Changing a minibinder against prephenate dehydrogenase

The target is prephenate dehydrogenase from Moritella, possibly just one domain of it.

Target sequence: MTNQQLHEQLTAQLKGFYHPAIEADEFLTLLSKRKMGKFSAIFAADSGFKANSNRFLPYMEELVDDQQALPKTDEDGFDVAIATFLGKLQQMHTVLGQFSEQLKEKKQSKPSNIGE

Starting binder sequence: MIKLALQLFFLMLELYIEFGSKAILKKIIKFLFSIPGELGKKMYRIAKKVASEMGAGDEFEELYKEEKRKREQ

Modelled complex:
């Protein structure tokens, strides 16, 4: 795998997260306006993320920056950097997946005369 | 999210095949524990087969047992 091929795949992965992340952030904003819950940081301080936000998009911006800062595949430090980056991708996938399931459950439980 | 999980999984496998990194193998194993059901079982079999073909079958089993133990605490 070339460095270019790696970055194409990483970009595709991050692009796939954006729509779920935007939907999640829109929902979080709605809950905040209705005062329906507490909004702690999406990721814990020990997650490896430097951002500290109650929204997903700042963490997506960090992942974009992390991708751009990766060493080339043949440079020293690539092994550690890519493993750390993959760990952050895995965490984002897990939390977005959990959040997307909660959104689907809420939409399915709405009264039919509201959306139909 | 299944599509994104498969994309991430096969990306990690491709990186592991290319670089043979223990650090990447550890991430693959951690990811397996986040994928439930029959999909998770299929991904486990694929990852085990790839590790065995790389000559790292024993390393895969040791790392898998270690991660399982951490999660059962």
């Amino acid at each position: 795998m070339t460095n270019q091929q790696l970055h194409e795949q990483l970009t595709a992965q991050l692009k796939g997260f954006y729509h779920p992340a935007i939907e999640a952030d829109e929902f979080l904003t709605l809950l905040s306006k209705r005062k329906m819950g507490k909004f702690s940081a999406i990721f814990a301080a020990d997650s490896g993320f430097k951002a500290n936000s109650n929204r997903f998009l700042p963490y997506m911006e960090e992942l974009v920056d992390d991708q751009q800062a990766l060493p080339k595949t043949d440079e020293d430090g690539f092994d550690v950097a890519i493993a750390t980056f993959l760990g952050k991708l895995q965490q984002m996938h897990t939390v977005l997946g959990q959040f997307s399931e909660q959104l689907k459950e809420k939409k399915q439980s709405k009264p039919s005369n509201i959306g139909e | 999210m299944i599509k994104l999980a498969l994309q991430l999984f096969f990306l990690m496998l491709e990186l592991y095949i290319e670089f043979g990194s223990k650090a990447i193998l550890k991430k693959i194993i951690k990811f397996l524990f986040s994928i439930p059901g029959e999909l998770g079982k299929k991904m486990y079999r694929i990852a085990k087969k790839v590790a065995s073909e790389m000559g790292a079958g024993d390393e895969f089993e040791e790392l898998y047992k270690e991660e399982k133990r951490k999660r059962e605490q």

Every structure and outcome here is a computed prediction about the interface, not a measurement.

Does A to L at position 23 make a stronger binder than the starting design, or a weaker one? A much stronger one is predicted. Binder A23 only grazes target D79 and A83, whereas leucine rests against both and reaches target V80, probably filling space that alanine leaves open. This design becomes the parent, the best so far, on which further changes are made.

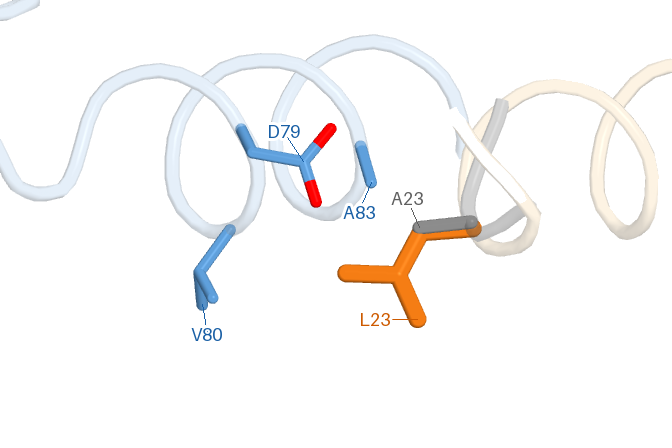
A to L at position 23 beside target D79, V80 and A83, with the old side chain gray, the new one orange and target residues blue. Dashes in these pictures mark polar contacts in a single prediction; the description keeps to bonds found in a majority of the models.

After A to S at position 5, does predicted binding go down? Yes, it does, so the parent stays. Serine hydrogen-bonds to target H93 but gives up alanine's packing there, and binder M1 loses its backbone hydrogen bond to that histidine. The new polar contact apparently cannot repay these losses.

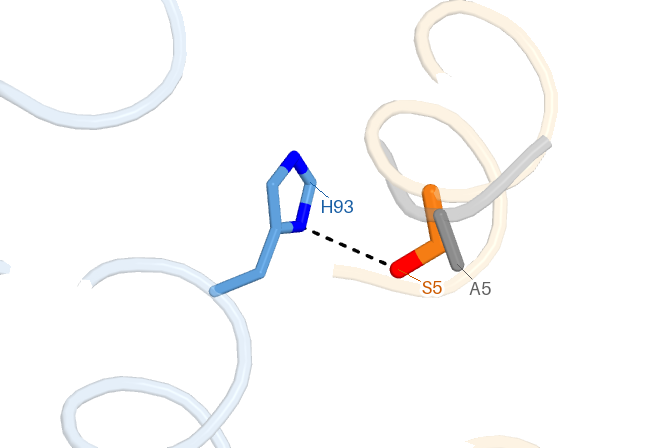
A to S at position 5, beside target H93.

Would you expect F to W at position 31 to destabilise the complex? No, predicted stability stays about the same, and the parent is kept. Both rings lie against target Q90 and H93, so the larger one finds no new partner.

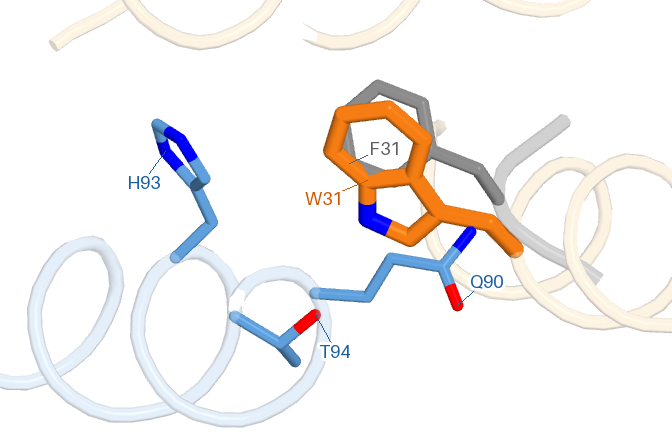
F to W at position 31, with target Q90, H93 and T94.

Is the design with L to I at position 8 a stronger or weaker binder than the parent? It is predicted to be much weaker and is dropped. Binder L8 packs against target L89 and Q90; isoleucine keeps L89 but trades Q90 for Q13 and H93. Backbone hydrogen bonds from binder positions 4 and 8 to target Q13 disappear, suggesting that branching near the backbone disturbs how the first helix sits.

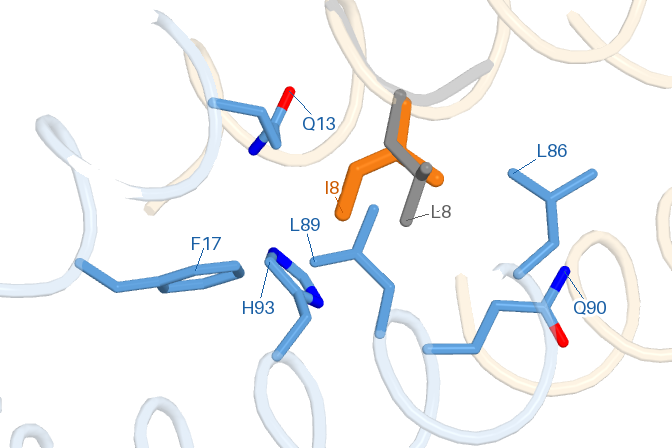
L to I at position 8, among target Q13, L89, Q90 and H93.

Does binding fall after M to R at position 1? Yes, predicted binding falls sharply, so methionine stays. Binder M1 nestles against target H93, L96 and G97, with a backbone hydrogen bond to H93. Arginine loses all of this and sits near target K104, where the like charges probably repel.

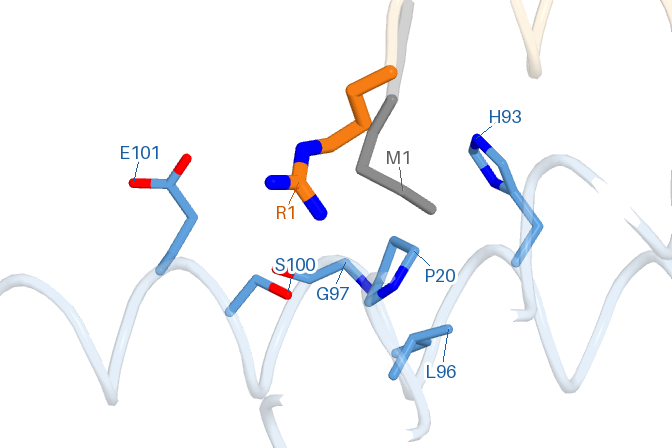
M to R at position 1, near target H93, L96 and G97.

Would L to I at position 11 make the complex less stable? No, modelled stability is about level, and the parent stands. The side chain stays against target Q9 and exchanges target M1 for L10, seemingly an even trade of hydrophobic partners.

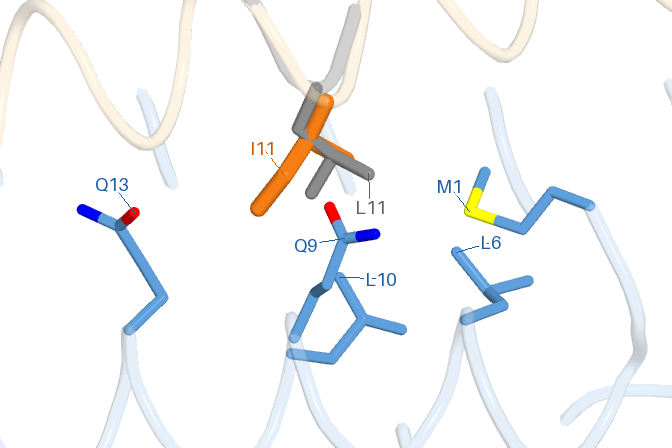
L to I at position 11, with target M1, Q9 and L10.

Which describes F to H at position 33, stronger binding or weaker? Neither: predicted binding is about equal, and the change is not kept. Neither side chain makes lasting contact with the target, which probably explains the indifference.

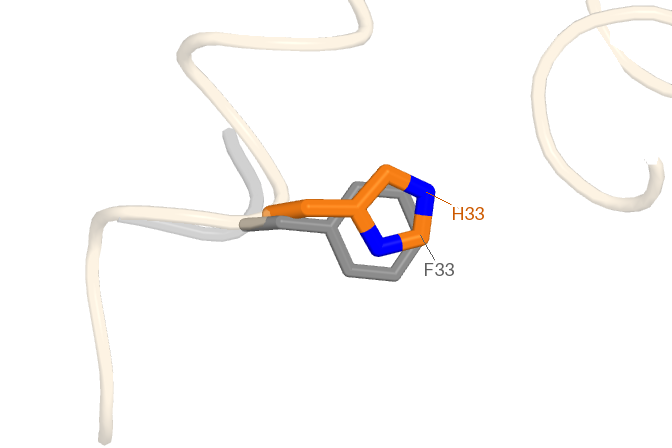
F to H at position 33, with no target residue near enough to draw.

Does binding drop with M to Y at position 1, L to Y at 4, E to K at 14 and F to S at 31? Yes, a large drop is predicted, and the parent stays. Binder Y1 loses target H93, Y4 loses target F17, and K14 lacks the hydrogen bond to target Q9. Small S31 only brushes target Q90, where phenylalanine covered Q90 and H93. No single change can be blamed.

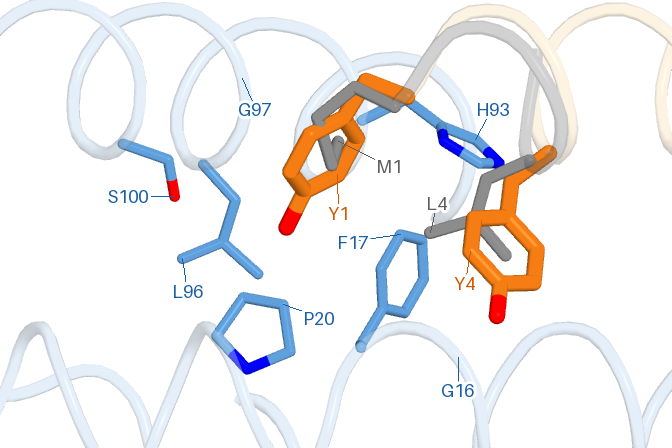
M to Y at position 1 and L to Y at 4, near target G16, F17, H93 and L96.

Should L to N at position 11 destabilise the complex? Yes, the complex is predicted to be less stable, so the change is discarded. Asparagine hydrogen-bonds to target Q13 but abandons leucine's packing against target M1 and Q9. Since isoleucine is tolerated, this position seems to prefer a hydrophobic side chain.

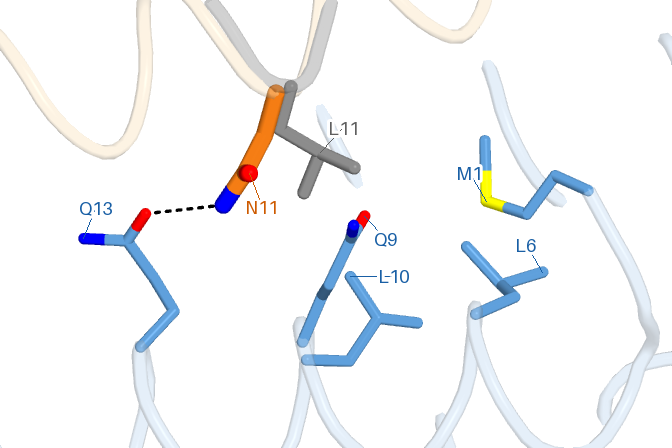
L to N at position 11, with target M1, Q9 and Q13.

Is binding stronger or weaker with F to S at position 19, L to Y at 23, K to L at 27 and K to R at 30? Weaker, by prediction, and the parent holds. Binder S19 loses the ring's contacts with target T73 and F78, while Y23 keeps only target A83. Binder L27 gains target L86 and R30 settles against target Q90, but the losses seem to outweigh these gains.

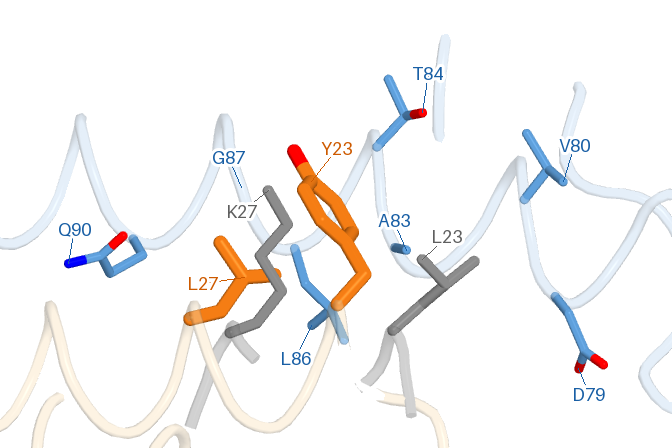
K to L at position 27 and L to Y at 23, with target V80, A83, L86 and G87.

After K to Q at position 27, does binding decline? No, predicted binding rises, and this design becomes the parent. Glutamine keeps lysine's contacts with target A83 and G87 and adds L86, though a backbone hydrogen bond to target Q90 goes. Binder S34 also gains a hydrogen bond to target T94. An uncharged side chain may suit this largely nonpolar patch better.

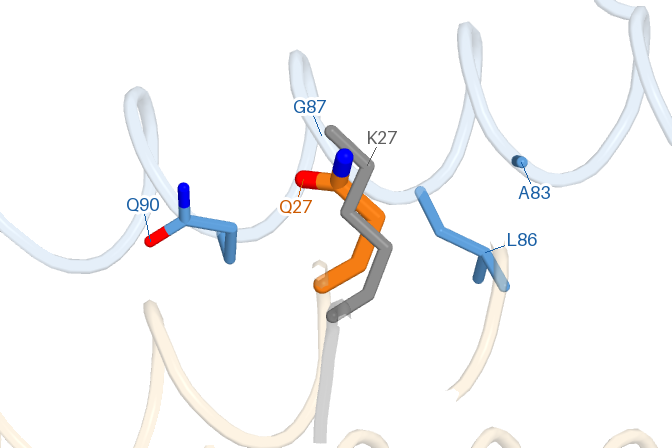
K to Q at position 27, beside target A83, L86, G87 and Q90.

Would you expect E to L at position 14, L to D at 15, Q to F at 27 and S to N at 34 to destabilise the complex? Yes, predicted stability falls greatly, and none is kept. The binder cannot be placed reliably, so its new contacts are unknown. One plausible cost is putting a charge where binder L15 meets hydrophobic target M1, L6 and I82.

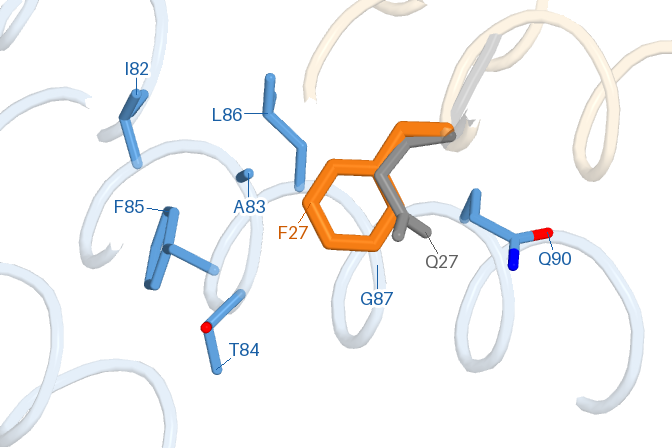
Q to F at position 27, laid onto the parent's pose near target A83, L86 and G87.

Do A to E at position 5, L to I at 15, E to K at 18 and L to A at 23 give a stronger binder or a weaker one? A far weaker one is predicted, so the parent remains. Binder E5 hardly reaches target H93, I15 trades target M1 and I82 for L86, and K18 loses the hydrogen bond to target M1's backbone. Binder A23 also undoes an earlier gain, though the effects cannot be separated here.

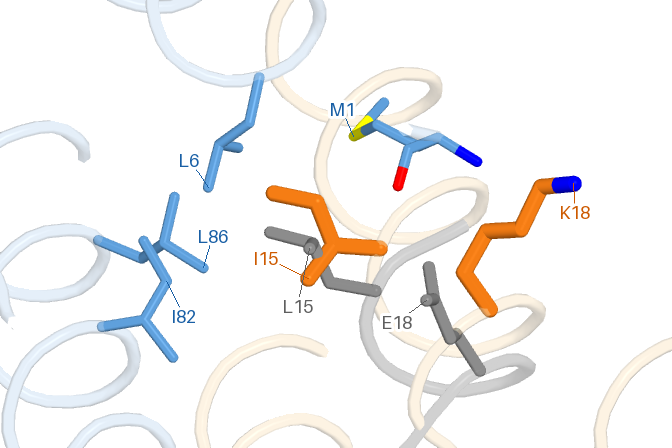
L to I at position 15 and E to K at 18, with target M1, L6, I82 and L86.

Does binding go down with L to I at position 11, E to Q at 14, E to A at 18 and I to V at 29? No, it is predicted to go up, and this design becomes the parent. Binder I11 swaps target M1 for L10, Q14 gains a hydrogen bond to target Q9, and unchanged L15 reaches target F78. Binder A18 gives up the hydrogen bond to target M1, and position 29 has no steady partner before or after. The change at 11 is neutral alone in an earlier parent, so the others may contribute, but none can be singled out.

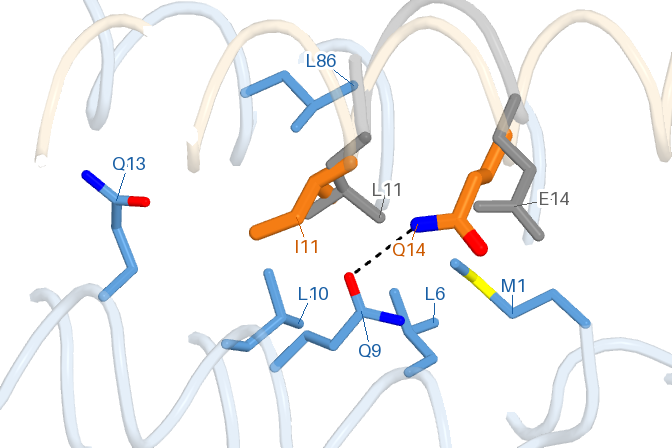
L to I at position 11 and E to Q at 14, with target M1, Q9 and L10.

Is F to Q at position 19 likely to destabilise the complex? No, computed stability is about unchanged, and the parent is retained. Glutamine stays against target F78 and loses T73, perhaps compensating with its new hydrogen bond to target D79.

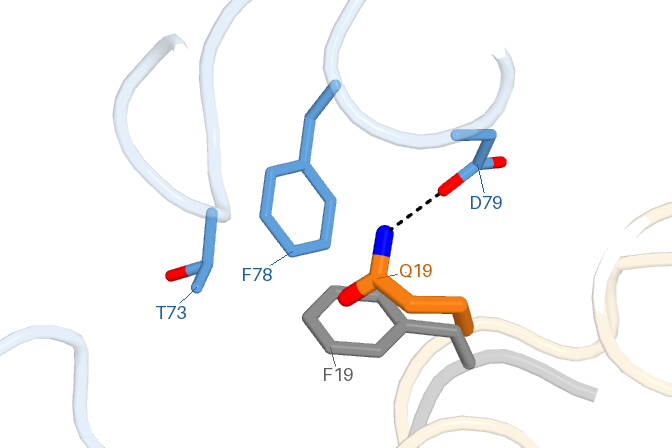
F to Q at position 19, beside target T73, F78 and D79.

Is the binder stronger or weaker with L to E at position 8, I to Q at 11, F to L at 31 and S to A at 34? It is predicted to be far weaker and is set aside. No dependable arrangement of the complex emerges, so contacts cannot explain this. Burying glutamate where binder L8 meets target L89 could be costly, as could a polar residue at 11.

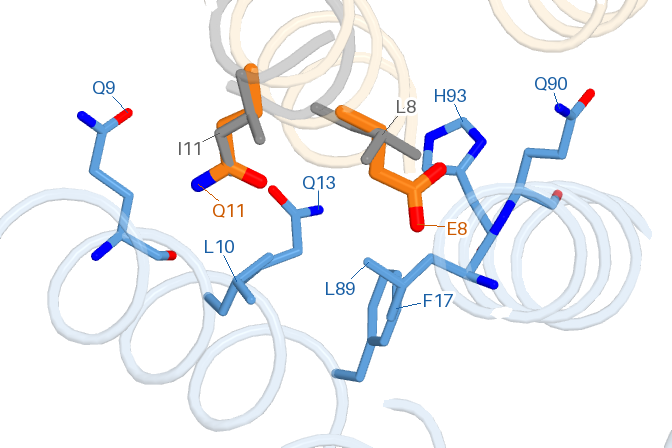
I to Q at position 11 and L to E at 8, laid onto the parent's pose near target Q9, L10, Q13 and L89.

Does binding weaken after A to L at position 5, I to L at 11, F to L at 19 and L to K at 23? Yes, predicted binding weakens greatly, and the parent stays. Binder L5 keeps target H93, L11 trades target L10 for M1, and L19 loses target T73. Binder K23 forms a salt bridge with target D79. These contacts do not readily explain so large a fall, though binder M1 also loses target L96, and binder L8 its backbone hydrogen bond to target Q13.

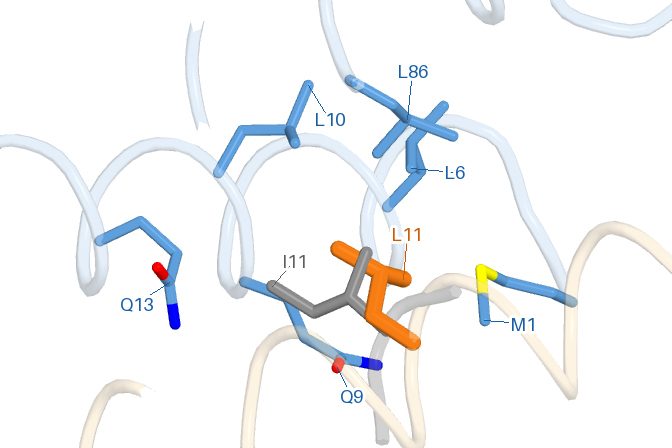
I to L at position 11, with target M1, Q9 and L10.

Would K to R at position 22 destabilise the complex? No, stability is predicted to stay about level, and the change is not adopted. Both residues are positively charged, and neither holds a contact with the target.

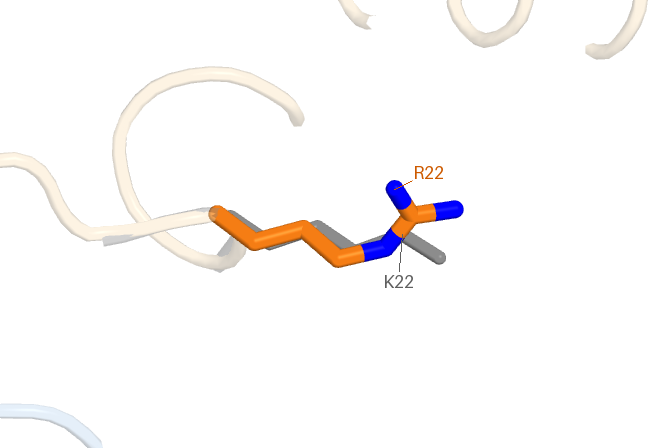
K to R at position 22, with no target residue close enough to show.

The best design overall carries I11, Q14, A18, L23, Q27 and V29. Its interface is modelled with confidence, and it is predicted to bind far better than the start.

Final binder sequence: MIKLALQLFFIMLQLYIAFGSKLILKQIVKFLFSIPGELGKKMYRIAKKVASEMGAGDEFEELYKEEKRKREQ

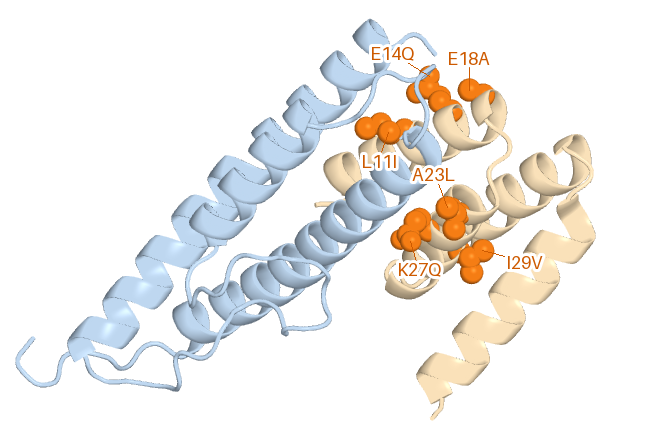
The whole final complex, with the target pale blue, the binder pale orange and side chains that differ from the start as orange spheres.

The predictions favor a binder that lays a mostly hydrophobic face against this target's helices. At its tip and along its first helix, they favor methionine at 1 against target H93, L96 and G97, alanine at 5 against target H93, and leucine at 8 against target L89 and Q90. Position 11 takes leucine or isoleucine. Leucines at 4 and 15 cover target F17 and the patch around target L6 and I82, respectively, though neither is changed alone.

On the second helix, they favor leucine at 23 against target D79 and V80, glutamine over lysine at 27 against target A83 and L86, and an aromatic ring at 31 by target Q90 and H93. Glutamine fits at 14 and is tolerated at 19, with target Q9 and D79 as the respective hydrogen-bond partners. The changes at 22 and 33, off the interface, offer nothing.

The predictions argue against arginine at 1, isoleucine at 8, and trading packing for a hydrogen bond at 5 or 11. Less certainly, because the evidence comes from combined changes, they also argue against acidic residues at 8 and 15.